The binder covered a largely hydrophobic, helical surface near the N-terminus of a gamma-glutamylcyclotransferase from Pseudomonadota. Leucine, isoleucine and tryptophan side chains made up much of this surface, alongside several arginines and neighbouring loops.

Target sequence: MLNVSLPKRQLVSRYRLPRRLRFIWVSIAIRAWPLAQLWYRSWGLRLNGGPEDQVWYFAYGANMHDSAFIERRRMRPTEWRVGRLSGYRLRFNLNGIPRGRAAPANIEKDTGSEVWGVIYKITLRELVRLNVTEGVPGPGYQPVELETEDSNGHVVVAVSYVAEGNSKDGKPSLRYINLLRDGAREHALPPHWIAHLEGVDHAD

The starting design was a three-helix minibinder of 76 residues: MSKLFEKVLMNFFSLAYKIMDGSASIEELRKDYENLKKLFRKLAKKHGFEDKVDKYLDELERFFRKLGRKYKINFL

Folding the sequences together gives this model.
């Protein structure tokens, strides 16, 4: 017997809010921590503990690259591992932001497929702060909990960002897909996954 | 998402937007802010953090005073 479909979790805002408004909300939610906890419960997630407690975050896109995640996002992971996500496939089926930009990465369920990425151990404060750059609150990416496997086969439950994508892929920019390729090499993702990323067609 | 949390979130963004846009009178901003505080107190009672609510409301007030100064509208 399959579970009852979970109610579609909707953010309060269905419109893309300016980065400045997202930053304001995230800042107050971090300072009034029960707000952050309630916010994540709206997605069926629990922020277990306070802002300095830790969580695993699964990156499958540009955040696999140190220049994106550590340098630009000012994240300070205390640990990272190679992660494998079974039952999902990598897509480029979202519209770029702003309009006309090349498609960013997404993942969606697909039995028999897999996605490789990096699982980072970060603080809960850092996880909530990711919402600014991921466009949350907004109509696109939403945080979800995923069961990944590390290189030793251990299950690592991690938070990631997934969107409802278009039926057809667009193309990432060359610069964007190179961030994925370089991040995958930098973290020694499996050769077959690096080859997969090399095969992704791109916009010039 | 609970209806109450959704109301708090929407009222927070609506107020911030009105300040940044400059579209509302000081009287409207004050009324909206008082309503936001009432909703926040209800949220705190419902979810068991009423013992900290005044601390969080102080943070909220500081945040909106700072935002108002940035956009040249001092309604608090």
């Amino acid at each position: 017997m399959l579970n009852v479909s979970l109610p579609k979790r909707q953010l309060v805002s269905r419109y893309r809010l300016p980065r400045r408004l997202r930053f304001i909300w995230v800042s107050i939610a971090i300072r009034a921590w029960p707000l952050a906890q309630l916010w994540y419960r709206s997605w069926g997630l629990r922020l277990n503990g306070g802002p300095e407690d830790q969580v695993w975050y699964f990156a499958y896109g540009a955040n696999m690259h140190d220049s994106a995640f550590i340098e630009r996002r000012r994240m300070r992971p205390t640990e990272w591992r190679v992660g494998r996500l079974s039952g999902y496939r990598l897509r480029f089926n979202l519209n770029g932001i702003p309009r006309g930009r090349a498609a960013p990465a997404n993942i969606e369920k697909d039995t028999g497929s897999e996605v490789w990425g990096v699982i980072y151990k970060i603080t809960l404060r850092e996880l909530v702060r990711l919402n600014v750059t991921e466009g949350v609150p907004g109509p696109g990416y939403q945080p979800v909990e995923l069961e990944t496997e590390d290189s030793n086969g251990h299950v690592v439950v991690a938070v990631s960002y997934v969107a409802e994508g278009n039926s057809k892929d667009g193309k990432p920019s060359l610069r964007y897909i190179n961030l994925l390729r370089d991040g995958a090499r930098e973290h020694a993702l499996p050769p077959h996954w690096i080859a997969h990323l090399e095969g992704v067609d791109h916009a010039d | 998402m609970s209806k109450l949390f959704e109301k708090v979130l929407m009222n927070f963004f609506s107020l911030a937007y009105k300040i940044m846009d400059g579209s509302a009178s000081i009287e409207e901003l004050r009324k909206d802010y008082e309503n936001l505080k009432k909703l926040f107190r209800k949220l705190a009672k419902k979810h068991g953090f009423e013992d900290k609510v005044d601390k969080y409301l102080d943070e909220l007030e500081r945040f909106f005073r700072k935002l108002g100064r940035k956009y040249k509208i001092n309604f608090l």

All structures and effects on binding were computed, and none was measured. Each candidate carried one substitution in the binder and was compared with the current lead, the best design up to that point.

## Candidate 1: F40→Y

F40→Y, in helix 2, made predicted binding far weaker. F40 had rested against target L35, whereas the variant could not be placed on the target with confidence. The added hydroxyl may have been too bulky or too polar for this hydrophobic spot.

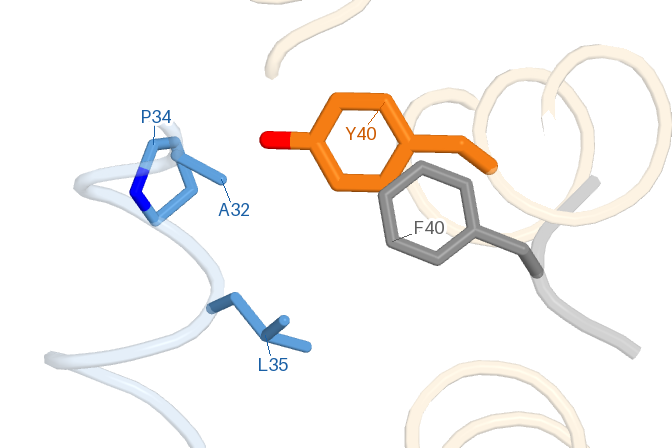
F40→Y near target A32, P34 and L35, with the old side chain in gray, the new in orange and target residues in blue. The close-ups each come from a single predicted structure, whose polar contacts are dashed; only those that persist from model to model count as bonds in the text.

## Candidate 2: F5→I

Predicted binding was weaker with F5→I in helix 1. The phenylalanine had lain against target W25, L38 and W39. No reliable arrangement emerged for the variant, but a shorter, branched side chain probably could not span the same patch.

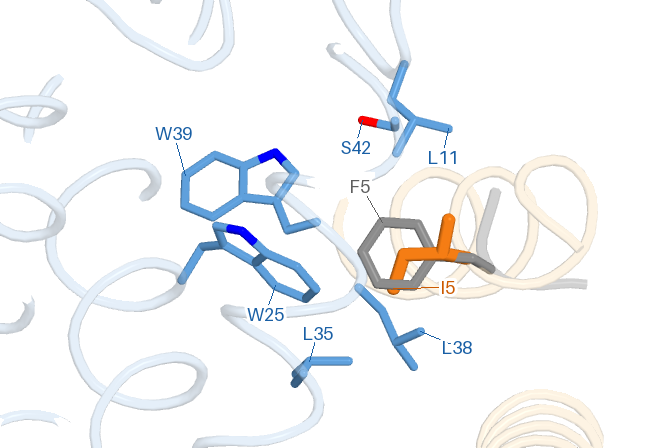
F5→I beside target W25, L35, L38 and W39.

## Candidate 3: F5→V

At the same position, F5→V gave far weaker predicted binding. This complex was also too uncertain to show what replaced the ring's contacts with target W25, L38 and W39. Valine is smaller than isoleucine and cost more, suggesting that hydrophobic reach mattered here.

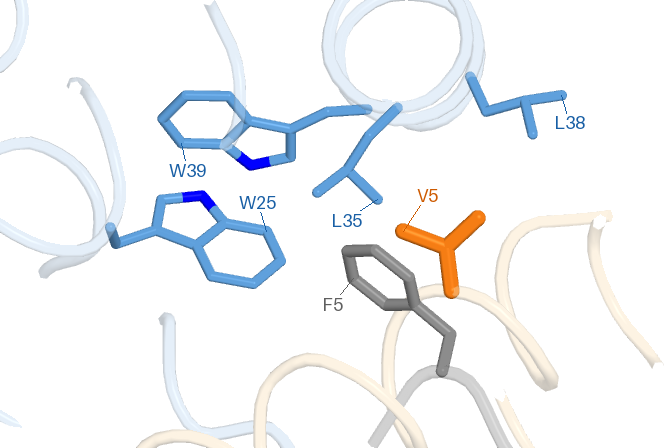
F5→V with target W25, L35, L38 and W39.

## Candidate 4: L9→I

L9→I, in helix 1, weakened predicted binding. Leucine had touched target V12 and W25, and isoleucine kept only W25. The two side chains are the same size, so the likely difficulty was shape, since isoleucine branches close to the backbone and has less freedom within a helix.

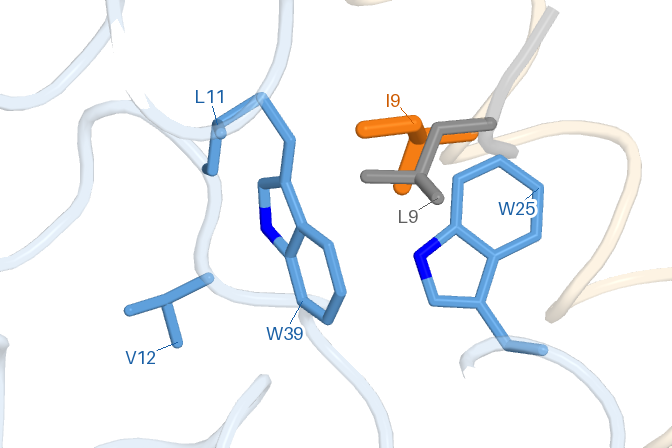
L9→I among target L11, V12, W25 and W39.

## Candidate 5: M10→R

With M10→R in helix 1, predicted binding was essentially unchanged. Methionine had met target V12, while arginine lay along target loop residues S5, L6 and P7. One contact surface may have compensated for the other. The starting design remained the current lead.

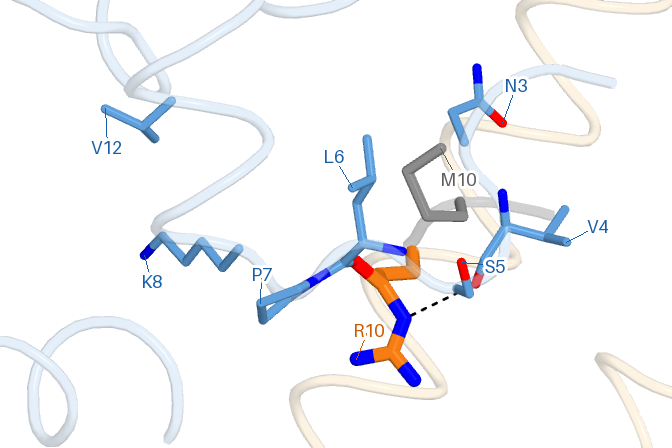
M10→R near target S5, L6, P7 and V12.

## Candidate 6: L9→M

L9→M made predicted binding far stronger, and this candidate became the current lead. Methionine preserved the contact with target W25 and exchanged target V12 for P137, a loop residue distant in sequence. Its flexible, unbranched chain plausibly fitted beside the tryptophan better than leucine or isoleucine did.

Elsewhere, binder E59 lost its salt bridge to target R31, and binder K70 no longer sat close to the similarly charged target R20. Their share in the outcome could not be separated from the local change.

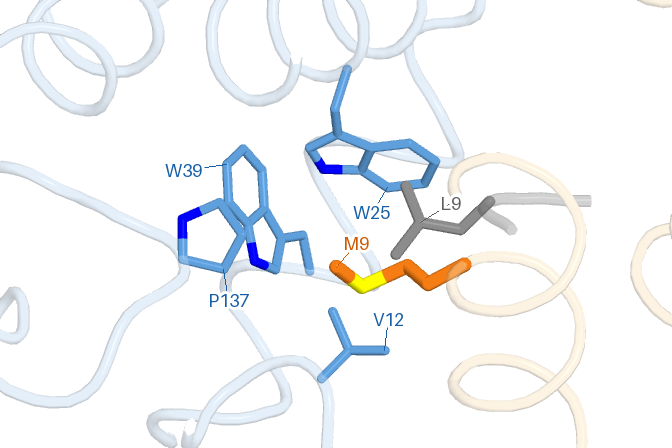
L9→M among target V12, W25, W39 and P137.

## Candidate 7: F5→I

Repeated with M9 in place, F5→I again weakened predicted binding. F5 in the current lead reached target W25, L35, L38 and W39, but isoleucine held only the leucines, which suggested that the ring was needed to engage the tryptophans. Binder V8 now touched target W25 and binder E59 regained its salt bridge to target R31, although binder R62 also brought a positive charge near that arginine.

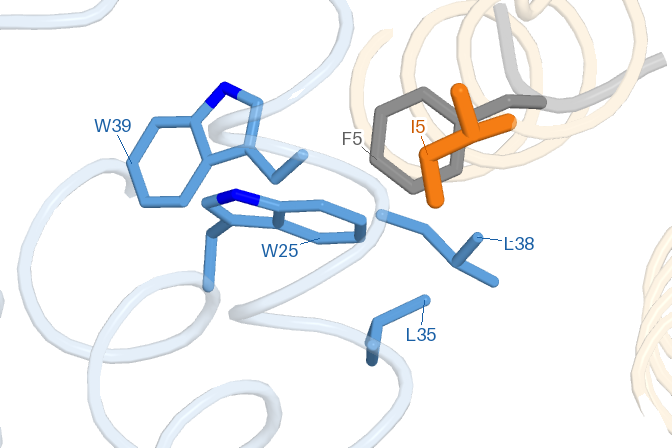
F5→I in the M9 background, with target W25, L35, L38 and W39.

## Candidate 8: H47→Y

Predicted binding became far weaker after H47→Y in helix 2. Both rings contacted target L38, and binder Y17 gained a contact with target L17, so the contacts did not explain the loss.

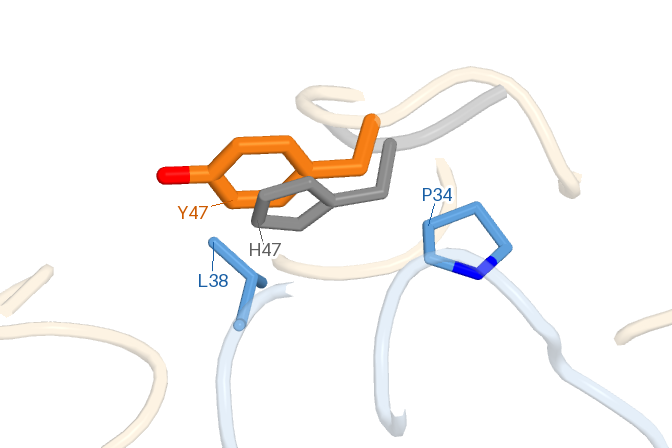
H47→Y near target P34 and L38, with the earlier binder superimposed on the new pose.

## Candidate 9: F40→I

F40→I resulted in far weaker predicted binding. Isoleucine gave up target L35 and found no lasting replacement, and binder L60 lost target I28. The salt bridge from binder E59 to target R31 returned, as did the like-charge approach of binder K70 to target R20. Together with the tyrosine result, this pointed to a site that suited a flat, wholly nonpolar ring.

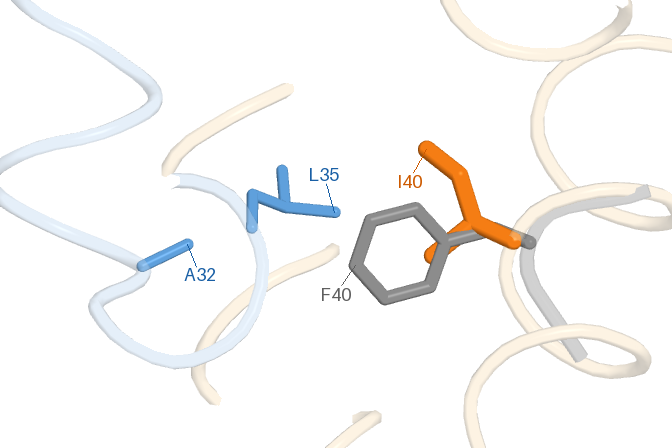
F40→I beside target A32 and L35.

## Candidate 10: Y56→F

In helix 3, Y56→F left predicted binding far weaker. Tyrosine had covered target A32 and P34, while phenylalanine kept only A32, and the binder shifted. Binder M20 parted from target R20, and binder L60 from target I28. Binder K70 pressed against target R20 despite their like charges, and binder E59 paired with target R31.

The hydroxyl may have helped to seat the binder, although no hydrogen bond from it to the target was seen.

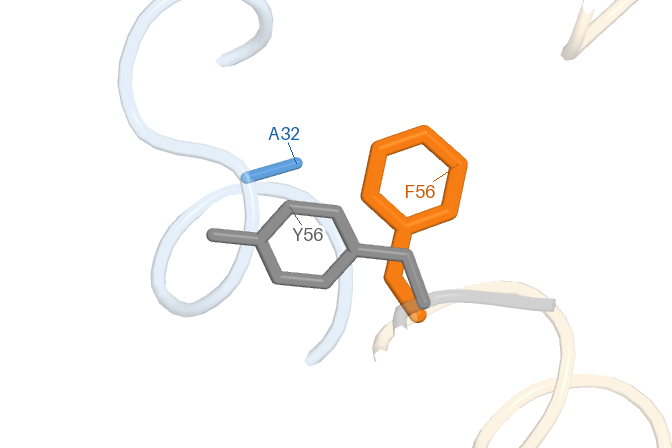
Y56→F near target A32, with the earlier binder superimposed on the new pose.

## Candidate 11: Y17→K

Y17→K, in helix 1, strengthened predicted binding and joined M9 in the current lead. Tyrosine had leaned on target L21, which lysine only grazed. The contacts offered no clear reason for the gain, though a ring appeared unnecessary here.

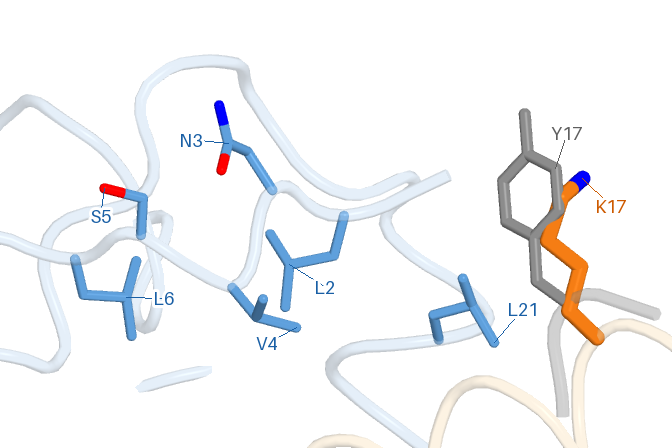
Y17→K near target L2, V4, L6 and L21.

## Candidate 12: V8→F

Predicted binding was stronger with V8→F in helix 1, which was carried forward with M9 and K17. Valine had made no consistent contact with the target, whereas phenylalanine reached target W25 and L35. The larger ring probably filled unused hydrophobic space, outweighing the lost contact between binder L43 and target L38.

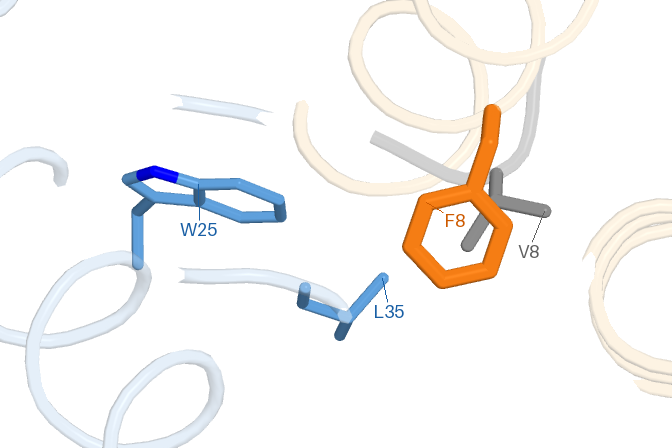
V8→F beside target W25 and L35.

## Candidate 13: F12→H

F12→H, in helix 1, produced far weaker predicted binding. F12 had nestled against target I24, W25 and I28, and the variant had no dependable placement. The smaller, more polar histidine ring was presumably a poor match for this nonpolar cluster, where its nitrogens would find few partners.

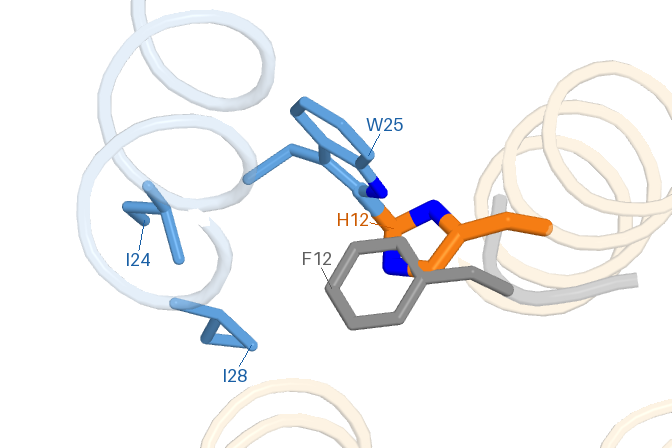
F12→H among target I24, W25 and I28.

## Candidate 14: M10→Q

M10→Q made little difference to predicted binding and was not retained. Glutamine lost target V12 without settling against another target residue, and binder E6 ceased packing against target L11. As with arginine, the result suggested that the methionine contributed little that was essential.

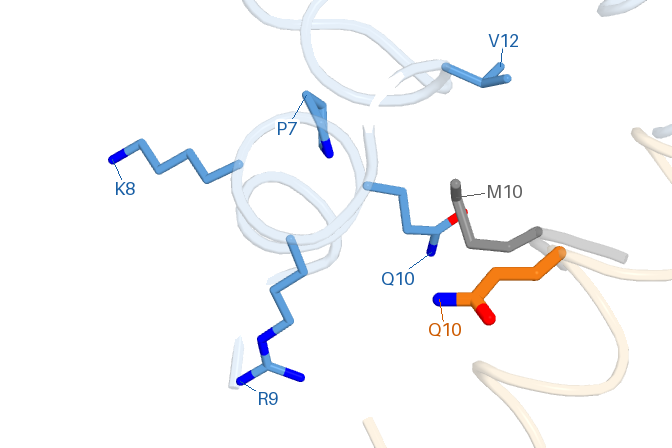
M10→Q near target P7, K8, R9, Q10 and V12.

## Candidate 15: Y71→L

Predicted binding stayed about level with Y71→L in helix 3, and the current lead was kept. Y71 had hydrogen-bonded to target R20 in the starting design but by now only brushed it. Leucine made no persistent contact, so apparently little had been at stake.

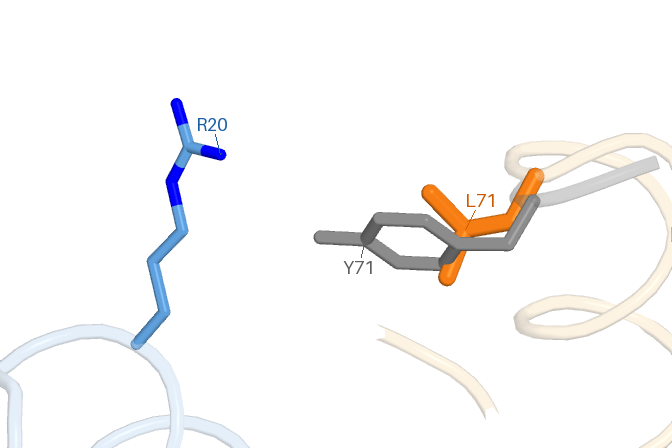
Y71→L beside target R20.

## Candidate 16: F63→Y

F63→Y, also in helix 3, left predicted binding much the same and was not adopted. Tyrosine retained target I24, S27 and I28 and additionally reached target R31. That polar neighbour may have accommodated the hydroxyl, but the extra contact brought no evident benefit.

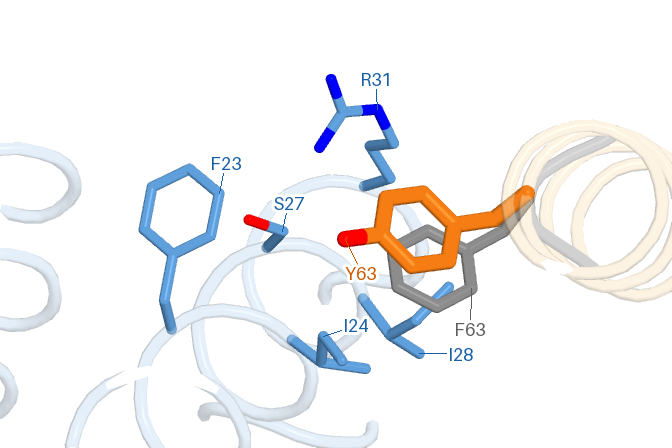
F63→Y with target I24, S27, I28 and R31.

## The final design and the target's preferences

Candidate 12 was the best overall. It combined V8→F, L9→M and Y17→K, and its predicted binding was far stronger than that of the starting design, with a confidently modelled interface.

Final sequence: MSKLFEKFMMNFFSLAKKIMDGSASIEELRKDYENLKKLFRKLAKKHGFEDKVDKYLDELERFFRKLGRKYKINFL

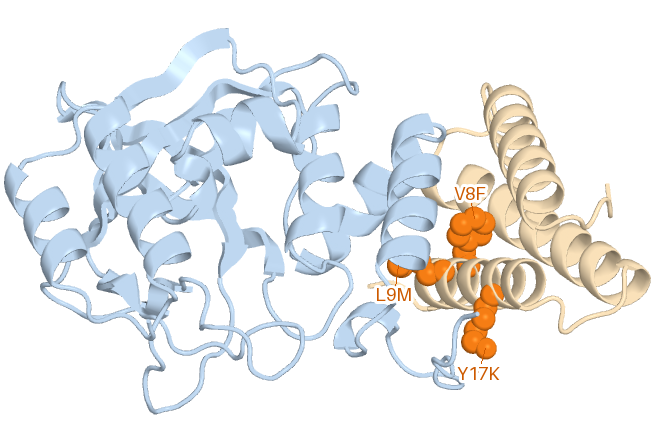
The final complex, with the target in pale blue, the binder in pale orange and the side chains that differ from the start as orange spheres.

The predictions favored large hydrophobic side chains on helix 1 surrounding target W25, supplied by binder F5, F8, M9, F12 and F13. Phenylalanine outperformed smaller branched residues at positions 5 and 8, and histidine at position 12. At position 9, flexible methionine, which lay against target W25 and W39 in the final complex, was preferred to leucine and isoleucine.

Around this core, the predictions favored binder F40 against target L35, binder H47 against target L38, and binder Y56 against target A32 and P34. Similar rings were not interchangeable here, and the residues to avoid were tyrosine or isoleucine at 40, tyrosine at 47 and phenylalanine at 56. Regaining the salt bridge to target R31 did not rescue candidates that had lost hydrophobic packing.

Lysine was preferred to tyrosine at binder position 17, while positions 10, 63 and 71 tolerated the substitutions tried. Overall, the predictions favored keeping variation to such tolerant sites and preserving close, largely aromatic packing over target I24, W25, I28, L35 and L38.